# Editing an antibody Fv against a YdaS family helix-turn-helix protein

The starting design was an antibody Fv modelled with its light-chain CDR-L1 and CDR-L2 and its heavy-chain CDR-H3 against the target, a YdaS family helix-turn-helix protein. All structures were predicted, and all binding outcomes were computed from them rather than measured.

Target sequence: MTLDDFLNSKSPKMSHAAFAELIDASQATVSRYLNGDRFPPPETIRKIVSATKGKVTADDLLVGFERAKKAKASESAA

Starting design: VH: QVQLVQSGAEVKETGESLNISCKVSGNSSTNFWVSWVRQMPGNGLEWMGRIHLGNGDINYRPSFQGHVTISADKSTSTAYLQWRSLKASDTAMYYCARAKGGSSGSELLSRGLRIWGQGTMVTVSS VL: EIVMTQSPLTLPVTPGAPASISCRSSQSLLDSNDFDYLDWYLQKPGQSPQLLIYLAQIQASGVPDRFSGSGSGTDFTLKISRVEAEDVGVYYCMQSYSGTDFGQGTRLEIK

Here is the predicted structure of the unmutated complex.
Amino acid sequence: MTLDDFLNSKSPKMSHAAFAELIDASQATVSRYLNGDRFPPPETIRKIVSATKGKVTADDLLVGFERAKKAKASESAA
Amino acid sequence: QVQLVQSGAEVKETGESLNISCKVSGNSSTNFWVSWVRQMPGNGLEWMGRIHLGNGDINYRPSFQGHVTISADKSTSTAYLQWRSLKASDTAMYYCARAKGGSSGSELLSRGLRIWGQGTMVTVSS
Amino acid sequence: EIVMTQSPLTLPVTPGAPASISCRSSQSLLDSNDFDYLDWYLQKPGQSPQLLIYLAQIQASGVPDRFSGSGSGTDFTLKISRVEAEDVGVYYCMQSYSGTDFGQGTRLEIK
């Protein structure tokens, strides 16, 4: 699943700040991963995979990143 | 850096009172839990209880309730473990430890023991 | 109170070899959001305990990559992919799902 799907799967929904604390990152950094502004480095990918019990894979992070970038590009073009 | 600094080693006799301390430094908030952990000579770790430095809430392991008192001074960010009357079986190393986090949305991290004090050796002779 | 049972209690290991430590809880440690409230600690000789792994599998900052945690519910494993001399000490699992309870400890020794 994508990272956004993982956060939304929790009840209540897990915030960017809560996930950031879980992986020792800033809220701003996690928000940048989710909105397509930054792709996580290899060390952070391992932490995300670990923190999500493998439900969010490196491939899922790539797919989510590309989708977020396309969504931003479509918004600007409109 | 957050550090937990404990009071020095104690040599006491049965029936004496004792208060040992754990000062938390390098932290801008008191919104966290501090736990006390006992290690009897040659034995493993045993969780005794915890206190929230911000609001004073206390949880005891039932076996320690009534035998020790856990308290805190919010103004000095210091947690305390106190005995009214020591027993020879109280001879042990005592550690304090605090959770990794404690802010809203971080319930997952409010229970772990991320940062540990250096320990206080308490020796009780009969 | 949740009974935490570790095995083995003593683990002699050849340097460079892998090591595995088991921890079993008397009740499930899994919450409704699929988080397991299980930590692993190492106490090196003469030192305070230190956190290695939290929430069953998340490596604490500064902990070498050779340490990993796995398992869910009632059965958990700590693995060391290649044991080094500095890994000597006593390993404890700890549950924090309901109250807080340590396992009895596993002493890792170099043989």

Numbering runs sequentially along each chain. Light-chain Asn33 and Phe35 lay against target Lys10, while light-chain Asp34 and Asp36 paired with target Lys55 and Lys53, respectively. CDR-L2 met the helix bearing target Ser50 and Ala51, and CDR-H3 reached target Glu21, Leu22 and Asp24. Each design was compared with its parent, the best design up to that point.

## 1. Heavy-chain Ser103

Changing heavy-chain serine 103 to aspartate in CDR-H3 was predicted to disfavor binding. Serine had grazed target Glu21, whereas aspartate made no stable contact, and light-chain Ile58 lost its packing against target Leu22. Repulsion from Glu21 was a plausible cause.

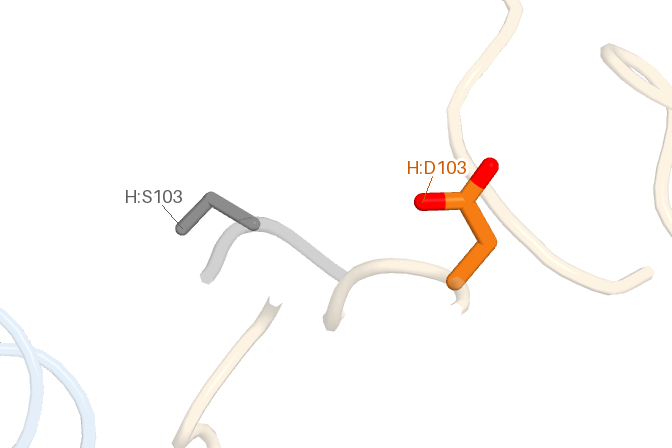
Heavy-chain serine 103 to aspartate, with old side chains gray, new ones orange and target residues blue throughout the close-ups, although none of the target is near enough to appear here. The close-ups each come from a single predicted structure, whose polar contacts are dashed; some don't hold up in repeat predictions, and the text doesn't count them.

## 2. Light-chain Gln57

With light-chain glutamine 57 changed to tyrosine in CDR-L2, the Fv was expected to bind about as tightly. Glutamine had hydrogen-bonded to the target Ser50 backbone and packed against Lys53. In a shifted pose, tyrosine kept that packing and both touched and hydrogen-bonded to target Ala51, apparently an even trade.

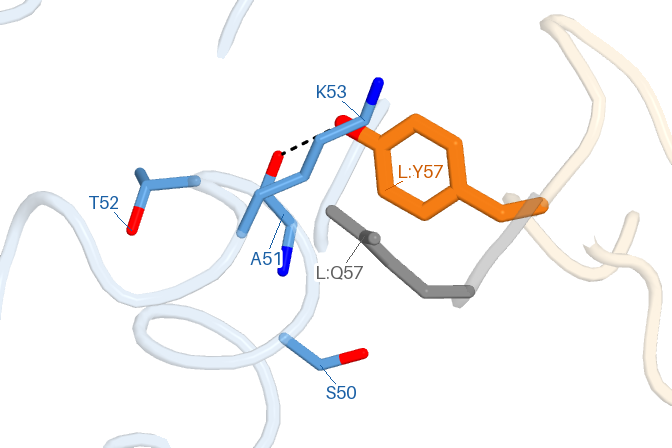
Light-chain glutamine 57 to tyrosine, with target Ser50, Ala51 and Lys53.

## 3. Light-chain Tyr54

Light-chain tyrosine 54 to arginine, a framework edit, left predicted binding essentially unchanged. Arginine retained the hydrogen bond to the target Leu22 backbone, added one to the Glu21 backbone and formed a salt bridge with Asp24. The cost of desolvating its charge may have offset these additions.

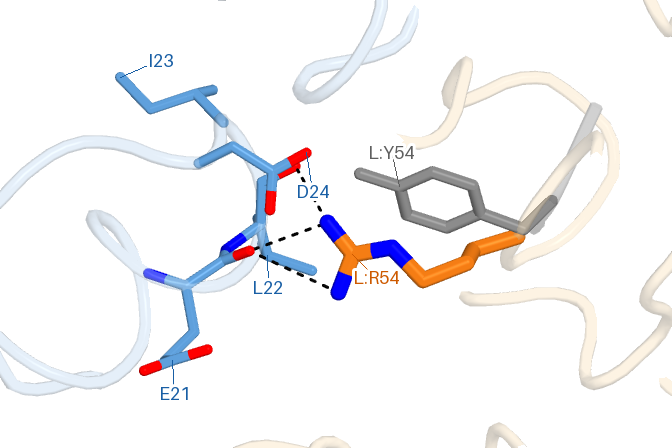
Light-chain tyrosine 54 to arginine, with target Glu21, Leu22 and Asp24.

## 4. Light-chain Gln57

The light-chain glutamine 57 to alanine variant was a weaker predicted binder than the parent. Alanine only brushed target Ser50, giving up the hydrogen bond and the packing against Lys53. The position seemed to need a longer side chain.

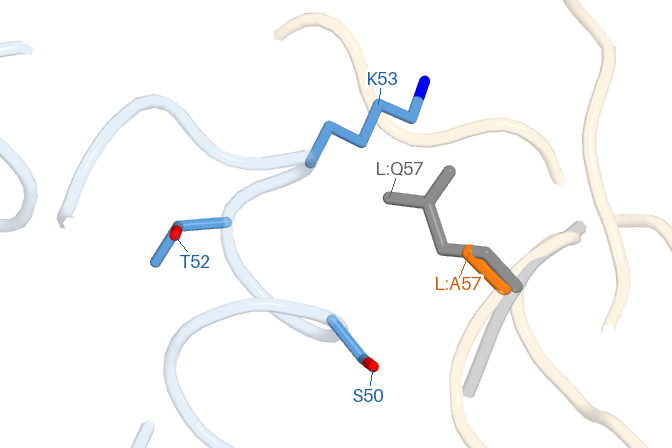
Light-chain glutamine 57 to alanine, with target Ser50 and Lys53.

## 5. Light-chain Asn33

With light-chain asparagine 33 changed to glutamate in CDR-L1, predicted binding fell sharply. Asparagine had rested against target Lys10 and hydrogen-bonded with both Lys10 and the Ser11 backbone. The variant could not be placed reliably, leaving the cause uncertain, though glutamate is longer and lacks the amide hydrogen-bond donor.

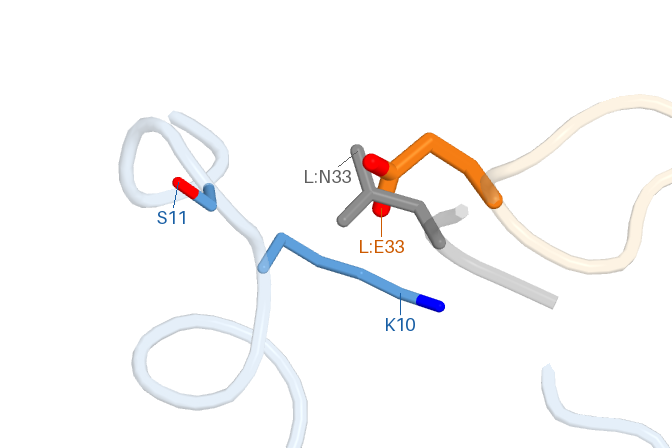
Light-chain asparagine 33 to glutamate, with target Lys10 and Ser11.

## 6. Light-chain Ile58

Relative to the parent, light-chain isoleucine 58 to methionine in CDR-L2 made the Fv a better predicted binder. Isoleucine had packed against target Leu22 and Ala51; methionine lay against Ser50 and Ala51. Its flexible, unbranched side chain may have suited this helix better. This design became the parent.

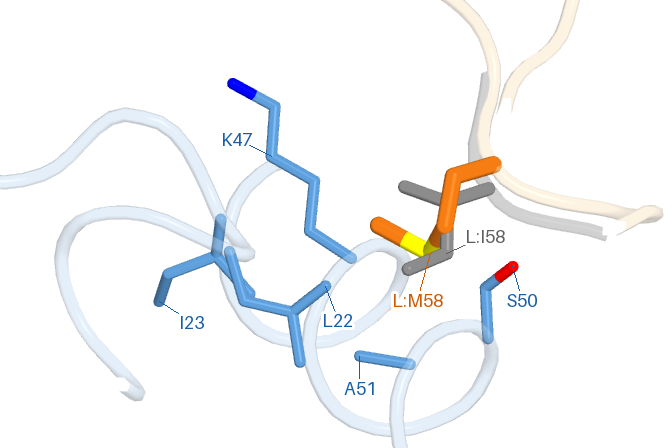
Light-chain isoleucine 58 to methionine, with target Leu22, Ser50 and Ala51.

## 7. Heavy-chain Arg111, light-chain Tyr37 and Met58

Together, heavy-chain arginine 111 to proline, light-chain tyrosine 37 to phenylalanine and light-chain methionine 58 to isoleucine were predicted to disfavor binding strongly. Proline gave up the salt bridges that this CDR-H3 arginine had made with target Glu21 and Asp24. Isoleucine reversed design 6, and neither residue at light-chain position 37 had a stable contact. The loss could not be assigned to one edit.

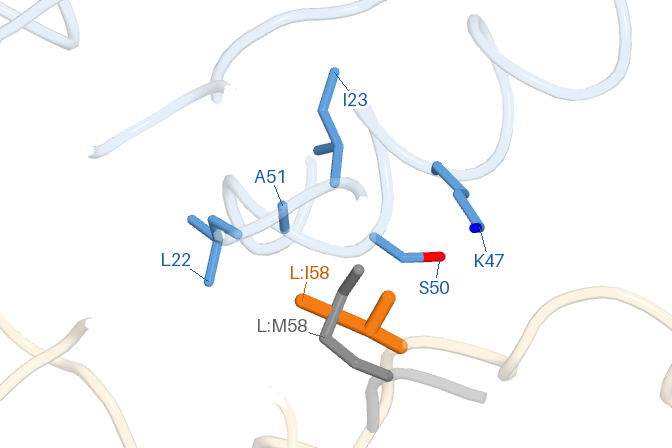
Light-chain methionine 58 to isoleucine, with target Leu22, Ser50 and Ala51.

## 8. Light-chain Tyr54

With light-chain tyrosine 54 changed to histidine, the Fv was expected to bind about as tightly as the parent. Histidine lost the hydrogen bond to target Leu22, suggesting that it was dispensable. CDR-H3 also rearranged, with heavy-chain Ser104 and Leu109 engaging target Glu21 as heavy-chain Arg111 shed contacts.

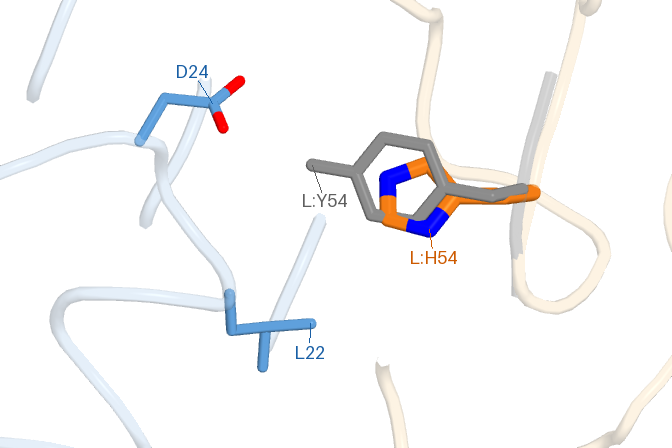
Light-chain tyrosine 54 to histidine, with target Leu22 and Asp24.

## 9. Light-chain Phe35

Light-chain phenylalanine 35 to tyrosine in CDR-L1 gave a worse predicted binder. Both rings packed against target Lys10, Met14 and Leu22, so the contacts did not explain the decline. A hydroxyl may have been poorly accommodated in this largely nonpolar site.

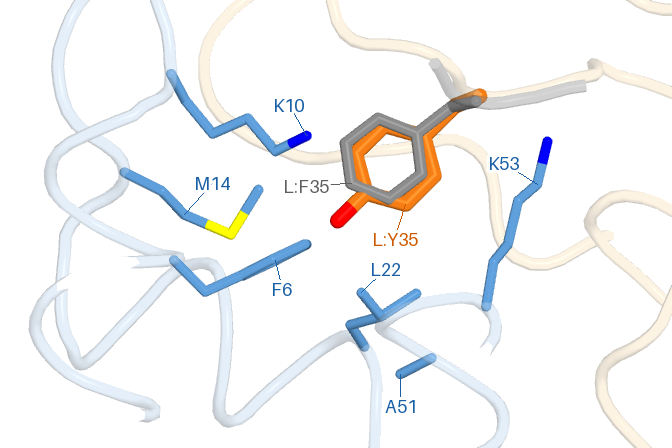
Light-chain phenylalanine 35 to tyrosine, with target Phe6, Lys10, Met14 and Leu22.

## 10. Light-chain Gln57

The light-chain glutamine 57 to isoleucine variant was roughly equivalent to the parent in predicted binding. Isoleucine lost the hydrogen bonds to target Ser50 but still packed against Lys53, while heavy-chain Lys100 replaced Arg111 as the partner of target Asp24. Alongside tyrosine and alanine, this suggested that packing against Lys53 mattered more than bonding to Ser50.

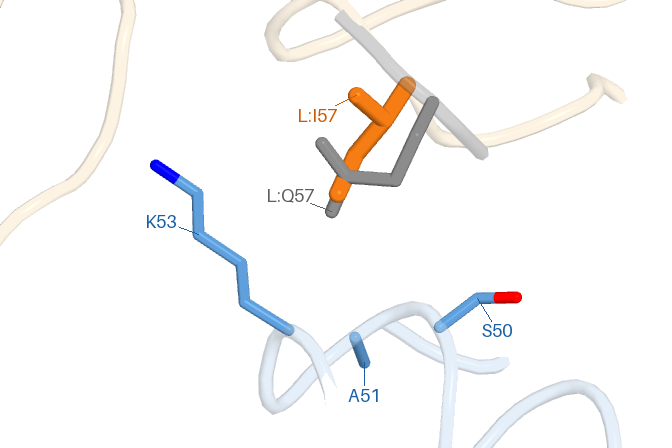
Light-chain glutamine 57 to isoleucine, with target Ser50, Ala51 and Lys53.

## 11. Heavy-chain Glu107

With heavy-chain glutamate 107 changed to aspartate in CDR-H3, predicted binding rose. Glutamate had hydrogen-bonded to target Ser15 and packed against Ala18, whereas aspartate had no lasting contact. Heavy-chain Arg111 lost contacts, but heavy-chain Lys100, Gly102 and Leu108 engaged target Asp24, Glu21 and Leu22, respectively. The benefit was therefore probably indirect, through a reseated loop. This design became the parent.

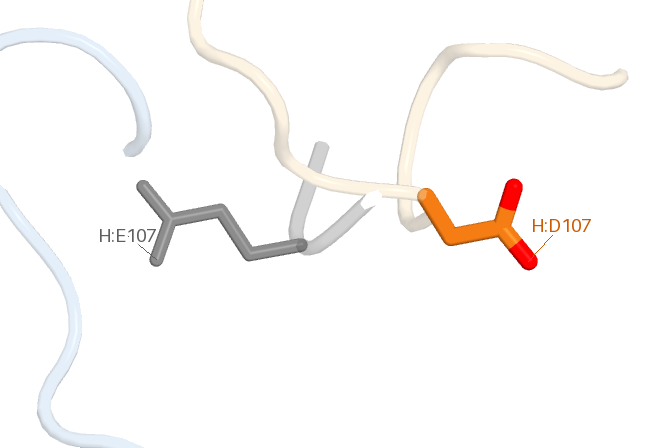
Heavy-chain glutamate 107 to aspartate, with no target residue near enough to be drawn.

## 12. Heavy-chain Leu53, light-chain Tyr37 and Met58

Relative to the parent, heavy-chain leucine 53 to proline, light-chain tyrosine 37 to phenylalanine and light-chain methionine 58 to asparagine together made a better predicted binder. Asparagine replaced methionine's packing with hydrogen bonds to target Ser50 and the Ala51 backbone. The other positions, in CDR-H2 and CDR-L1, had no stable target contact before or after, although indirect effects remained possible. All three edits were carried forward.

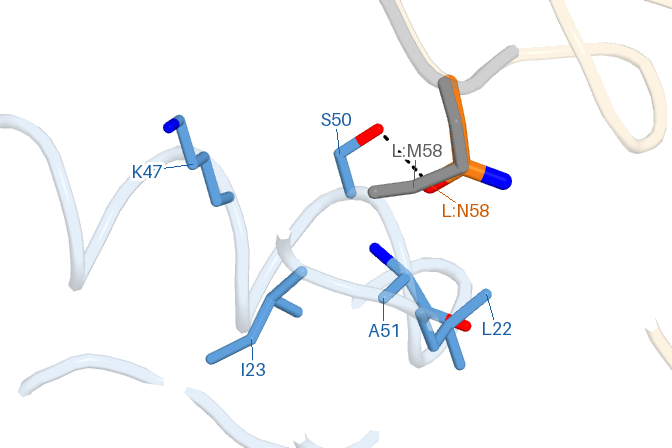
Light-chain methionine 58 to asparagine, with target Leu22, Ser50 and Ala51.

## 13. Light-chain Asn58

Changing light-chain asparagine 58 to isoleucine was predicted to disfavor binding. Packing against target Leu22 and Ala51 replaced the hydrogen bonds to Ser50 and Ala51. Asparagine and methionine had thus each outperformed isoleucine, perhaps because both engaged Ser50, but they were never compared in isolation.

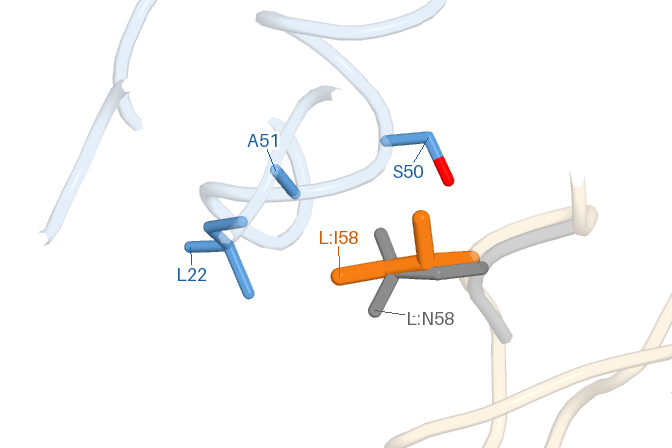
Light-chain asparagine 58 to isoleucine, with target Leu22, Ser50 and Ala51.

## 14. Heavy-chain Gly101 and Ser103, light-chain Asn58

With heavy-chain glycine 101 to alanine, heavy-chain serine 103 to aspartate and light-chain asparagine 58 to isoleucine, the Fv was expected to bind much less tightly. Alanine, like glycine, only grazed target Glu21, and isoleucine repeated its contacts from design 13. Hydrogen bonds from heavy-chain positions 102 and 103 to target Glu21 disappeared, as did heavy-chain Lys100's salt bridge with target Asp24. The drop exceeded that of design 13, implicating one or both CDR-H3 edits.

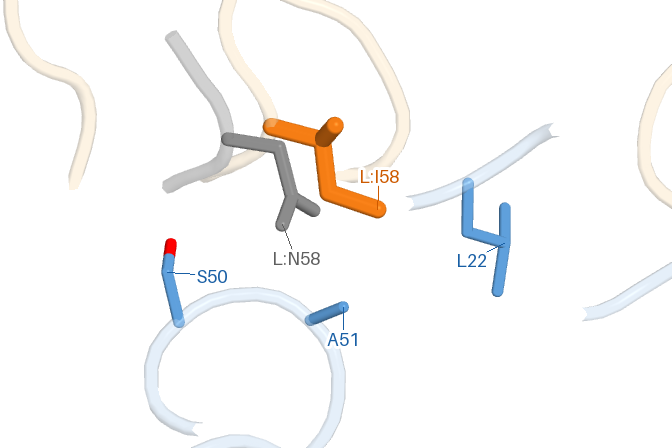
Light-chain asparagine 58 to isoleucine, with target Leu22, Ser50 and Ala51.

## 15. Light-chain Gln57

Light-chain glutamine 57 to glutamate gave a much worse predicted binder. Glutamate scarcely reached target Ser50 and Lys53, and their respective bonds with light-chain Asn58 and Asp34 were also lost. Since isoleucine had been tolerated without hydrogen bonds, the negative charge was the likelier problem, despite the nearby lysine.

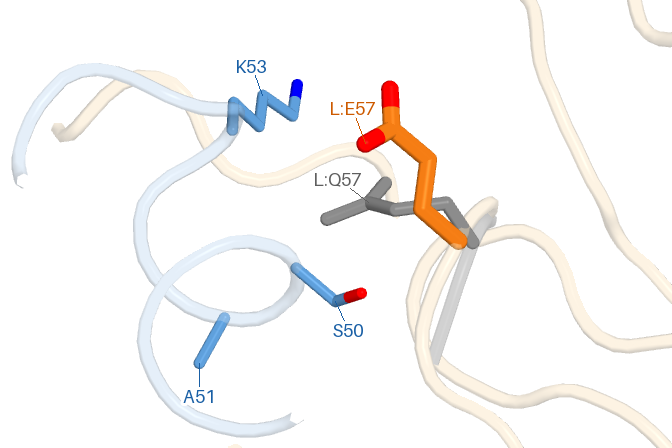
Light-chain glutamine 57 to glutamate, with target Ser50, Ala51 and Lys53.

## 16. Heavy-chain Gly102 and Leu108, light-chain Asn58

The variant combining heavy-chain glycine 102 to aspartate, heavy-chain leucine 108 to serine and light-chain asparagine 58 to glutamine was a far weaker predicted binder. Glutamine kept asparagine's partners and added hydrogen bonds to the target Leu22 and Lys47 backbones. The heavy-chain edits, however, removed a hydrogen bond to target Glu21 and packing against Leu22. Those losses may have dominated, but no edit was tested alone.

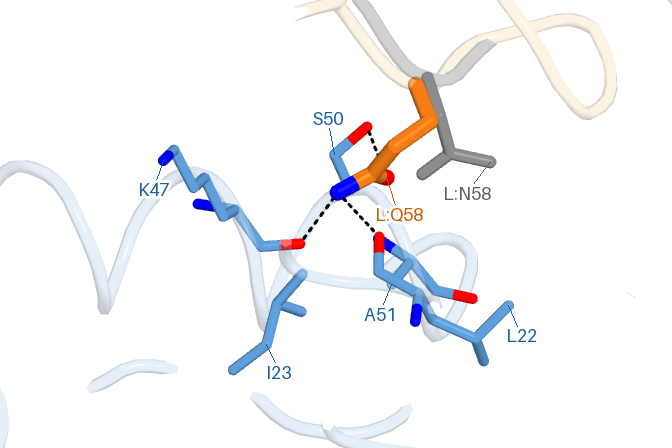
Light-chain asparagine 58 to glutamine, with target Leu22, Lys47, Ser50 and Ala51.

## 17. Light-chain Leu30

With light-chain leucine 30 changed to phenylalanine in CDR-L1, predicted binding fell. Both residues only skimmed target Lys53, but light-chain Asp34 lost its salt bridge with that lysine. The larger ring may have disturbed the loop.

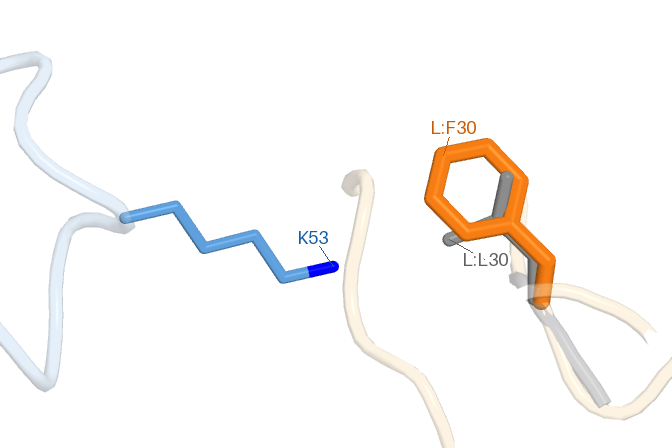
Light-chain leucine 30 to phenylalanine, with target Lys53.

## Final design

Design 12 was the best overall, with a confidently modelled interface and far better predicted binding than the start. It carried heavy-chain Pro53 and Asp107 and light-chain Phe37 and Asn58.

Final sequence: VH: QVQLVQSGAEVKETGESLNISCKVSGNSSTNFWVSWVRQMPGNGLEWMGRIHPGNGDINYRPSFQGHVTISADKSTSTAYLQWRSLKASDTAMYYCARAKGGSSGSDLLSRGLRIWGQGTMVTVSS VL: EIVMTQSPLTLPVTPGAPASISCRSSQSLLDSNDFDFLDWYLQKPGQSPQLLIYLAQNQASGVPDRFSGSGSGTDFTLKISRVEAEDVGVYYCMQSYSGTDFGQGTRLEIK

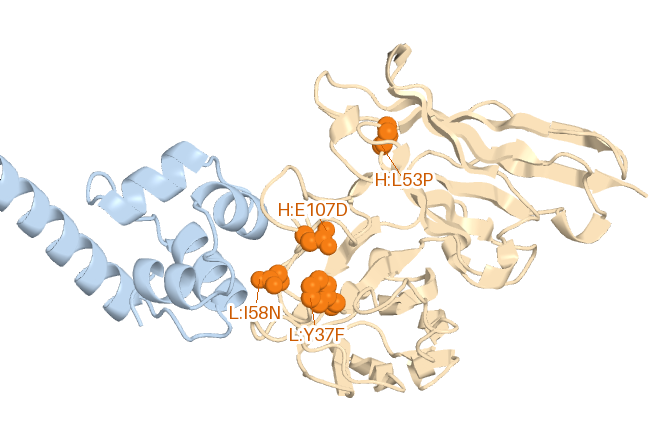
The final complex, with the target pale blue, the Fv pale orange and side chains differing from the start as orange spheres.

## What the predictions favored

In CDR-L1, the predictions favored light-chain Asn33 against target Lys10 and Ser11, and a nonpolar ring at light-chain position 35 against target Met14 and Leu22. Light-chain Asp34 and Asp36, never edited, paired with the target's lysines. In CDR-L2, light-chain position 57 called for an uncharged side chain large enough to pack against target Lys53, and position 58 for asparagine or methionine against target Ser50 and Ala51.

In CDR-H3, aspartate was preferred to glutamate at heavy-chain position 107. The resulting loop set Lys100 against target Asp24, Gly102 and Ser103 against target Glu21, and Leu108 and Leu109 against target Leu22. Light-chain position 54 was permissive.

The predictions disfavored acidic residues at heavy-chain position 103 and light-chain positions 33 and 57, even where a target lysine lay close by. They also argued against light-chain Phe30, Tyr35, Ala57 and Ile58. Added contacts alone did not ensure better predicted binding.